# Interface substitutions in a nanobody designed against ribosomal protein uL24

## The starting design

The starting design was a nanobody (VHH) modelled against large ribosomal subunit protein uL24 from Herpetosiphon aurantiacus.

Target sequence: MHVKKGDRVVVLSGREKGREGVIKLSLPKKERVVVENVNIVKKHVKPMGNRQGGILEVEAALHVSKVMLICPACGKPSRTGHRVNDEGKKVRVCKQCNADVA

Starting nanobody: QVQLQESGGGLVQAGGSLRLSCAASGNIRYINFMGWYRQAPGKERELVAGISSVGSTDYADSVKGRFTISRDNAKNTVYLQMNSLKPEDTAVYYCAVEAYVYGDDYEPKFYWGQGTQVTVSS

Here is the predicted structure of the unmutated complex.
């Protein structure tokens, strides 16, 4: 995925378009992320036996295509490229300012 | 593997207060729910209070206004402040969390503490 836990992102489409937040959880196999204070829905928590559970607000996951990285170096939403650094490791590169993204 | 360590239970007179704590440790990626359940003798275990990752709370009707749940995300710890205790609050109180862990599939799992006894005398 082009984003990971700890990245600041902006929502590109849908009801939450323009909202910004930090990725709290990434789920690569599902191609989804949970973003702080974005996509708040009601969830039933685990019931016990035939007793009721509670109802709580949670951040529901978003498909990763609906978010874009906000580059920590230039502060702008950006697509990323990749390069191989001097240690042979693949790193993300901001397409707006060419800074490495950790 | 998640371990939950409860503390703060005990014996207290009616009208008194107790503060329960529960620290979660292990290979935790993300905790999306923390809560307190209780089980009195001869009764089913019930949710007392829960708090989500966004700070949203829910309480059993029987404890509203008397109990307060809070969490410290930096310490993966949940607290239950129990005020104005009544004999009917007497139960074993269980900490519970729903969490994603490293090395598992991408579904959260529900974990239980061993429980701590709270006894409220008249």
């Amino acid at each position: 995925m082009h984003v990971k836990k700890g990245d600041r992102v902006v929502v590109l489409s849908g009801r939450e378009k323009g909202r910004e937040g930090v990725i709290k959880l990434s789920l690569p196999k599902k191609e989804r992320v949970v973003v702080e204070n974005v996509n708040i829905v009601k969830k039933h928590v685990k019931p016990m036996g035939n007793r009721q559970g509670g109802i709580l607000e949670v951040e529901a996951a978003l498909h990763v295509s609906k978010v874009m990285l906000i580059c920590p170096a230039c502060g702008k939403p950006s697509r990323t490229g990749h390069r191989v650094n001097d240690e042979g490791k693949k790193v993300r590169v901001c397409k707006q300012c060419n800074a490495d993204v950790a | 593997q998640v371990q939950l360590q409860e503390s703060g239970g005990g014996l207290v007179q009616a009208g008194g207060s107790l503060r329960l704590s529960c620290a979660a440790s292990g290979n935790i990626r993300y905790i999306n729910f923390m809560g307190w359940y209780r089980q009195a003798p001869g009764k089913e275990r019930e949710l007392v209070a829960g708090i989500s990752s966004v700070g949203s709370t829910d309480y059993a009707d029987s404890v509203k206004g008397r109990f307060t749940i809070s969490r410290d995300n930096a310490k993966n710890t949940v607290y239950l402040q129990m005020n104005s205790l009544k004999p009917e609050d007497t139960a074993v109180y269980y900490c519970a969390v729903e969490a994603y862990v490293y090395g598992d599939d991408y579904e959260p799992k529900f974990y239980w503490g061993q429980g701590t006894q709270v006894t409220v005398s008249s």

All structures and statements about binding here come from computation, not experiment. Residues are numbered sequentially along each chain, rather than by an antibody scheme.

The nanobody's CDR2 lay along target strand Ile55–Glu59, hydrogen bonding to its backbone through Ser52, Ser56 and Asp58. CDR1 met target strand Lys24–Ser26 and placed Phe33 against target Val45 and Leu56. CDR3 covered target Leu27–Lys30 and formed salt bridges with target Lys30 and Lys43, while framework residues Tyr37, Arg45 and Trp112 gathered around target Met48. Each variant was made from, and compared with, the best design up to that point, called the reference.

## CDR3 at the target's short helix

Glu107→Tyr in CDR3 was predicted to be neutral. Glutamate had formed a salt bridge with target Lys30, which tyrosine only grazed, suggesting that this charge pair contributed little.

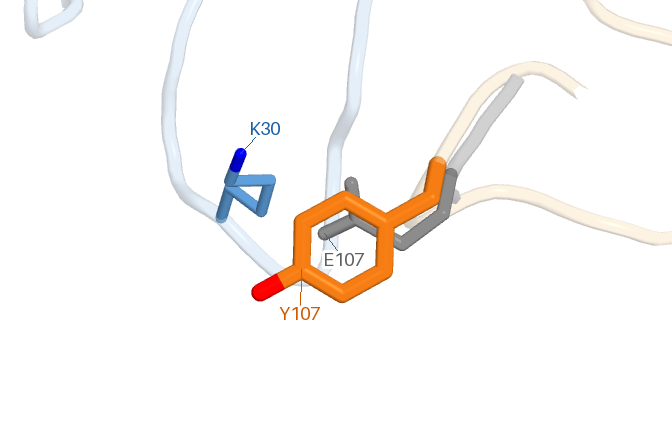
Glu107→Tyr is shown beside target Lys30, with the old side chain in gray, the new one in orange and the target in blue. Each close-up shows one of several predicted models, with close polar atoms joined by dashes; a bond that most other predictions lack is treated as absent in the text.

Ser53→Thr + Tyr106→Phe was also computed to be neutral. In CDR2, threonine turned a marginal contact with target Glu59 into a hydrogen bond. In CDR3, tyrosine had rested on target Leu27, Pro28 and Lys29, whereas phenylalanine made no lasting contact. The two effects may have cancelled, or both may have been small.

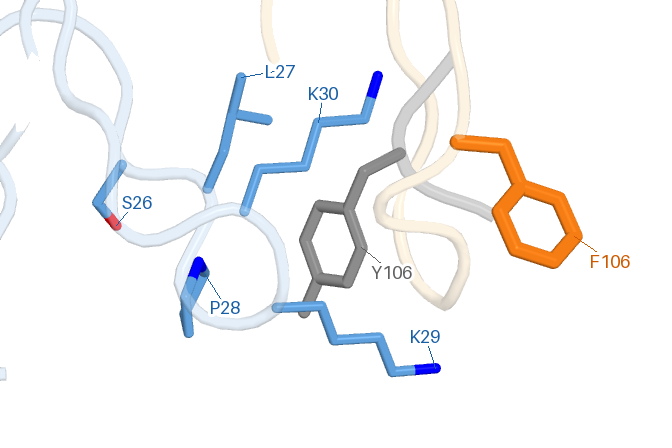
Tyr106→Phe is shown with target Ser26–Lys30.

Glu107→Asp brought no appreciable predicted gain or loss. The shorter acid still reached target Lys30 and preserved the salt bridge.

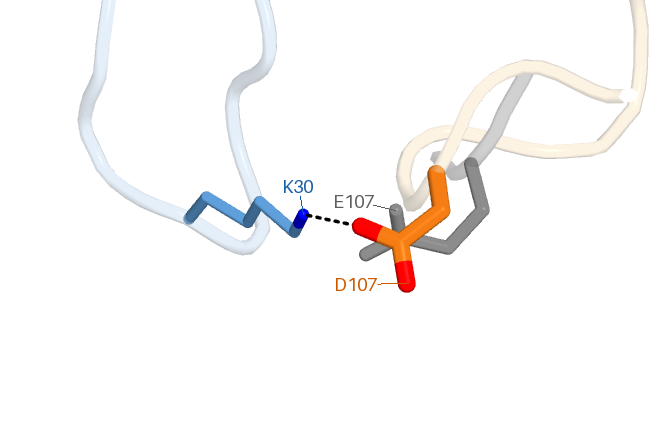
Glu107→Asp is shown with target Lys30.

Tyr106→Lys was predicted to be tolerated, without advantage. Lysine gave up the ring's contacts with target Leu27 and Pro28 but stayed against target Lys29 and added a backbone hydrogen bond to target Lys30, perhaps an even exchange. The starting design remained the reference.

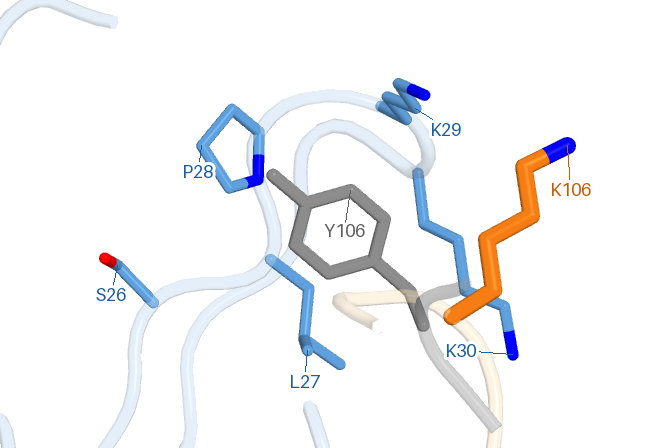
Tyr106→Lys is shown with target Ser26–Lys30.

## CDR1 and CDR2 along the target's strands

Ser56→Phe in CDR2 was predicted to be strongly deleterious. The ring still lay against target Glu57 but, lacking a hydroxyl, lost serine's hydrogen bond to that residue's backbone. Nanobody Val54 also parted from target Glu57, and framework Tyr37 from target Met48, suggesting that the added bulk disturbed the wider fit.

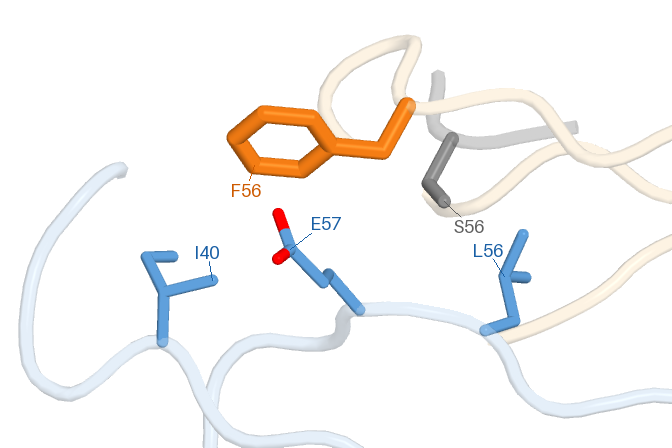
Ser56→Phe is shown with target Ile40, Leu56 and Glu57.

Phe33→His + Glu98→Ser produced a large predicted loss, and the nanobody could not be placed reliably on the target. In the reference, CDR1 Phe33 covered hydrophobic target Val45 and Leu56, and CDR3 Glu98 paired with target Lys43. A more polar ring and a missing charge were both plausible causes, but their effects could not be separated.

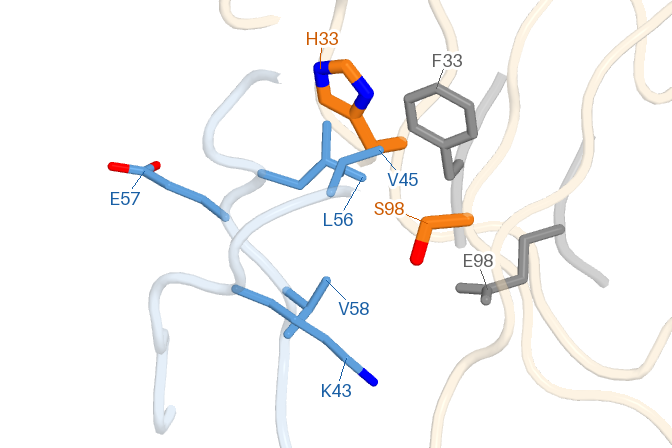
Phe33→His + Glu98→Ser is shown with target Lys43, Val45 and Leu56–Val58.

Ser56→Arg was computed to be unfavorable. Arginine formed a salt bridge with target Glu57 in place of serine's hydrogen bond to its backbone. Although some packing was added elsewhere, framework Tyr37 lost its hold on target Lys46 and Met48, and nanobody Val54 again left target Glu57. As with phenylalanine, a larger side chain seemed a poor replacement for a hydroxyl close to the strand.

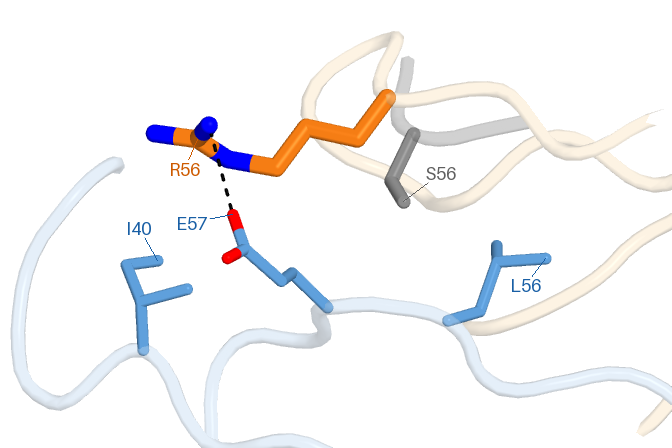
Ser56→Arg is shown with target Ile40, Leu56 and Glu57.

Ser52→Tyr + Ser56→His, both in CDR2, was predicted to be severely damaging. Tyrosine retained a hydrogen bond to the backbone of target Glu57 but lost the packing against target Leu56, and histidine found no consistent partner. The nanobody shifted, separating its Phe33 from target Val45 and its Tyr37 from target Lys46 and Met48. The pair of rings probably needed more room than the strand allowed.

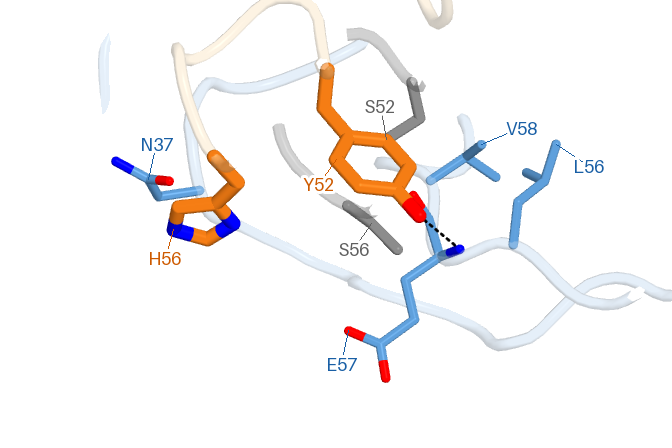
Ser52→Tyr + Ser56→His is shown with target Asn37 and Leu56–Val58.

Tyr30→Val + Asp58→Arg gave a predicted loss. In CDR1, the smaller valine kept tyrosine's contact with target Leu25 but no longer reached target Lys24. In CDR2, arginine lay against target Gly54 and Leu56 without aspartate's hydrogen bond to the backbone of target Ile55. Either substitution could have been responsible.

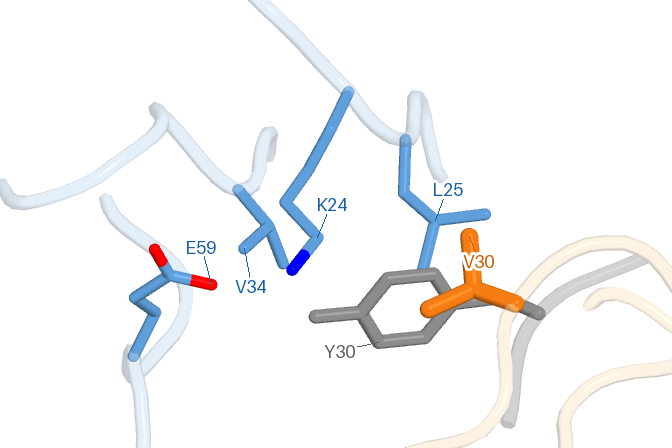
Tyr30→Val is shown with target Lys24, Leu25, Val34 and Glu59.

## CDR3 beside target Lys29 and Lys30

Glu107→His was predicted to be neutral. The salt bridge with target Lys30 gave way to a glancing contact, as it had with tyrosine, again suggesting that the pairing was dispensable.

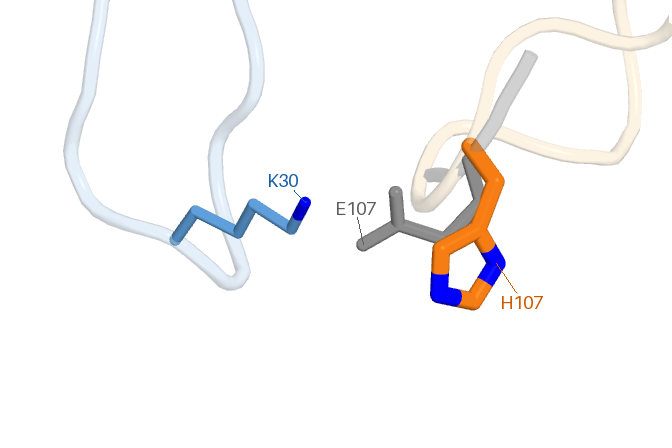
Glu107→His is shown with target Lys30.

Tyr106→Asp was predicted to be beneficial and became the new reference. Aspartate gave up target Pro28 but kept target Leu27 and Lys29, reached target Lys30 and hydrogen bonded to the backbone of target Lys29. Nanobody Glu107 also settled against target Lys30. A short carboxylate can accept a hydrogen bond from a backbone amide while complementing nearby lysines, which may explain why it outperformed tyrosine, whereas the phenylalanine and lysine variants had not.

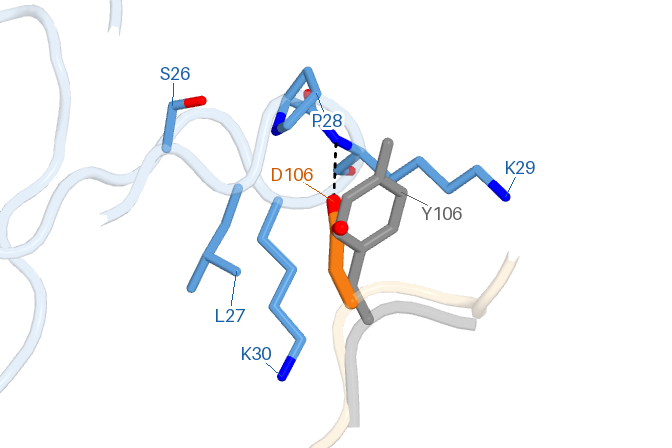
Tyr106→Asp is shown with target Ser26–Lys30.

## CDR2 over target Leu56, and the flank of CDR3

With Asp106 carried forward, Ser52→Lys was computed to be highly unfavorable. Lysine leaned on target Glu57 but lost serine's hydrogen bond to its backbone and the contact with target Leu56. The nanobody moved, and its Phe33 and Tyr37 lost contacts with target loop Val45–Met48. This single substitution suggested that position 52 had little room for a long side chain.

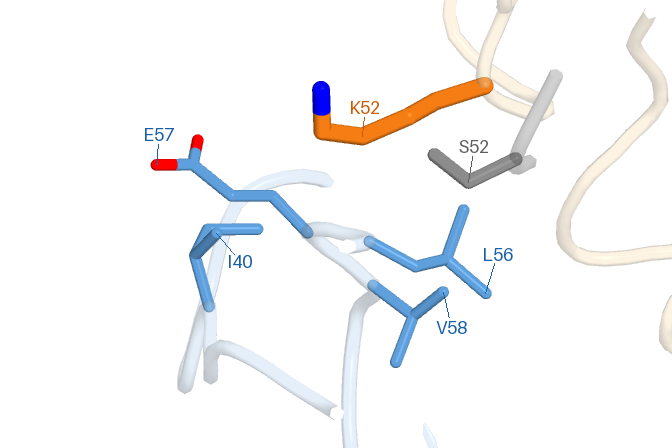
Ser52→Lys is shown with target Ile40 and Leu56–Val58.

Lys109→Tyr in CDR3 was predicted to be neutral and was not retained. Neither side chain engaged the target consistently, which fitted the lack of effect.

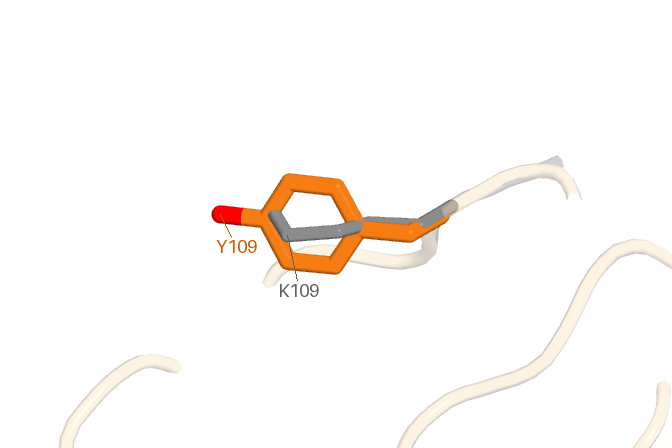
Lys109→Tyr is shown, with no target residue near enough to draw.

A large predicted loss followed Gly50→Lys + Ser52→Leu, and the model yielded no dependable binding arrangement. In the reference CDR2, Gly50 had just brushed target Leu56, while Ser52 sat against it and bonded to the strand backbone. Crowding, loss of the hydroxyl or the new charge could each have contributed.

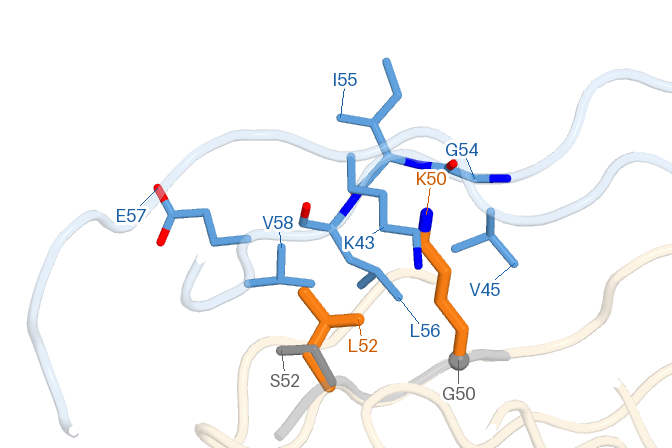
Gly50→Lys + Ser52→Leu is overlaid on the reference pose, with target Lys43, Val45 and Gly54–Val58.

## The target's strands and the Val45–Met48 loop

Arg29→Tyr in CDR1 was predicted to be deleterious. Tyrosine kept arginine's hydrogen bond to the backbone of target Ser26, added a backbone hydrogen bond to target Lys5 and packed against target Lys5 and Leu25. These richer local contacts did not explain the result. Distant changes may have mattered: nanobody Glu46 lost a salt bridge with target Arg51, and nanobody Glu107 lost its packing against target Lys30, although nanobody Asp106 gained a hydrogen bond there.

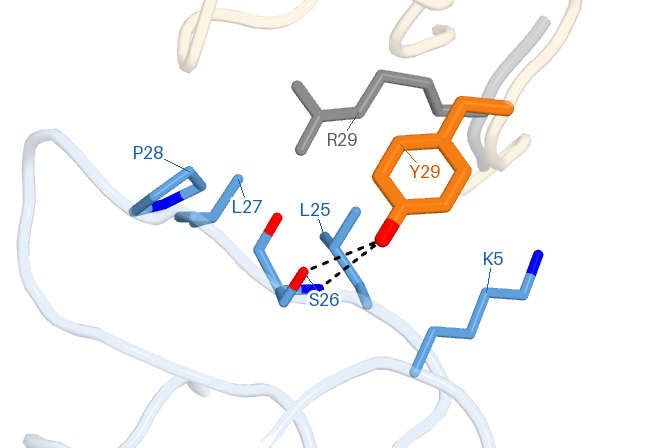
Arg29→Tyr is shown with target Lys5 and Leu25–Pro28.

Phe33→Ile + Val54→Ile was predicted to be advantageous, and both substitutions joined Asp106 in the reference. In CDR1, Ile33 kept target Leu56 and exchanged target Val45 for Lys43 and Val58, while framework Leu47 took up the Val45 contact. In CDR2, Ile54 extended valine's contacts with target Glu57 and Glu59 to include Ile40 and Val58. Nanobody Asp58 no longer packed against target Leu56. The two branched side chains appeared to fit the nonpolar surface around target Val58 better, though neither could be credited alone.

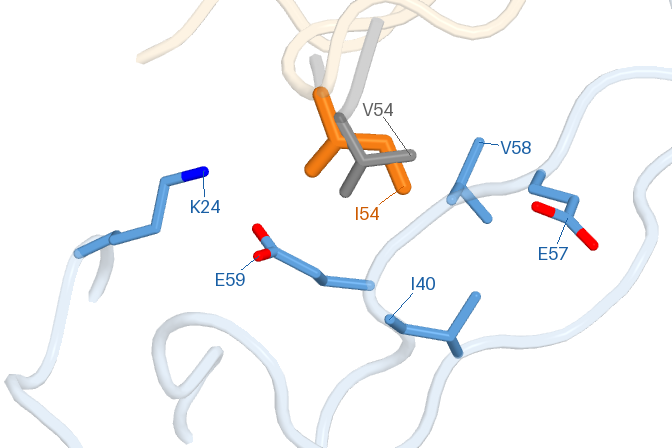
Val54→Ile is shown with target Lys24, Ile40 and Glu57–Glu59.

Phe110→Asp in CDR3 was computed to be neutral and was not kept. Packing against target Lys46 was replaced by a salt bridge to it. Lysine offers both a hydrocarbon stem and a charged tip, and the two interactions seemed roughly equivalent here.

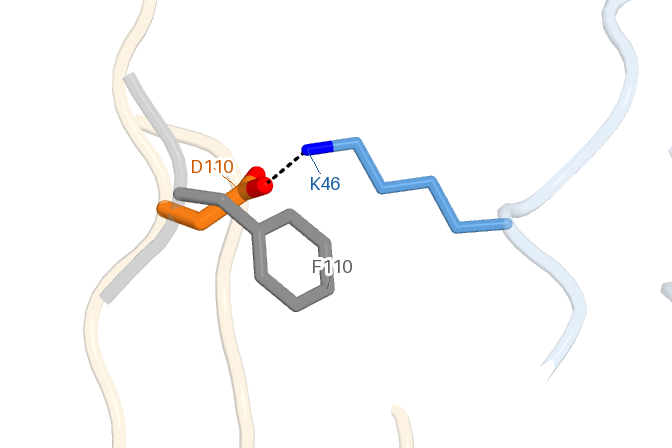
Phe110→Asp is shown with target Lys46.

## The whole interface

The best design carried Phe33→Ile + Val54→Ile + Tyr106→Asp. It showed a large predicted gain over the starting design, and its interface was modelled with confidence.

Final nanobody: QVQLQESGGGLVQAGGSLRLSCAASGNIRYINIMGWYRQAPGKERELVAGISSIGSTDYADSVKGRFTISRDNAKNTVYLQMNSLKPEDTAVYYCAVEAYVYGDDDEPKFYWGQGTQVTVSS

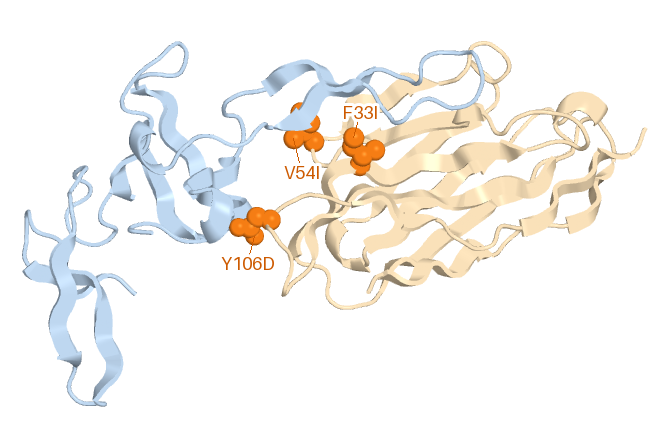
The final complex is shown with the target in pale blue, the nanobody in pale orange and the substituted side chains as orange spheres.

The predictions favored a binder lying close along target strand Ile55–Glu59, with small hydrogen-bonding serines at positions 52 and 56 and, taken together, isoleucines at 33 and 54 against target Val58. At the target's lysine-bearing helix, they favored a short acid at binder position 106. The best design also kept Arg29 and Tyr30 on target Lys24–Ser26, Asp58 bonded to the backbone of target Ile55, Glu98 paired with target Lys43, and framework Tyr37 on target Lys46 and Met48. Binder positions 107, 109 and 110 accepted the substitutions tried with little predicted effect.

The computations argued most clearly against bulk at binder positions 52 and 56, even where it offered a salt bridge. They also disfavored tyrosine at 29 and the pairs Phe33→His + Glu98→Ser and Tyr30→Val + Asp58→Arg. Added contacts alone did not ensure a predicted gain, and keeping CDR2 seated on the target's backbone appeared to matter more.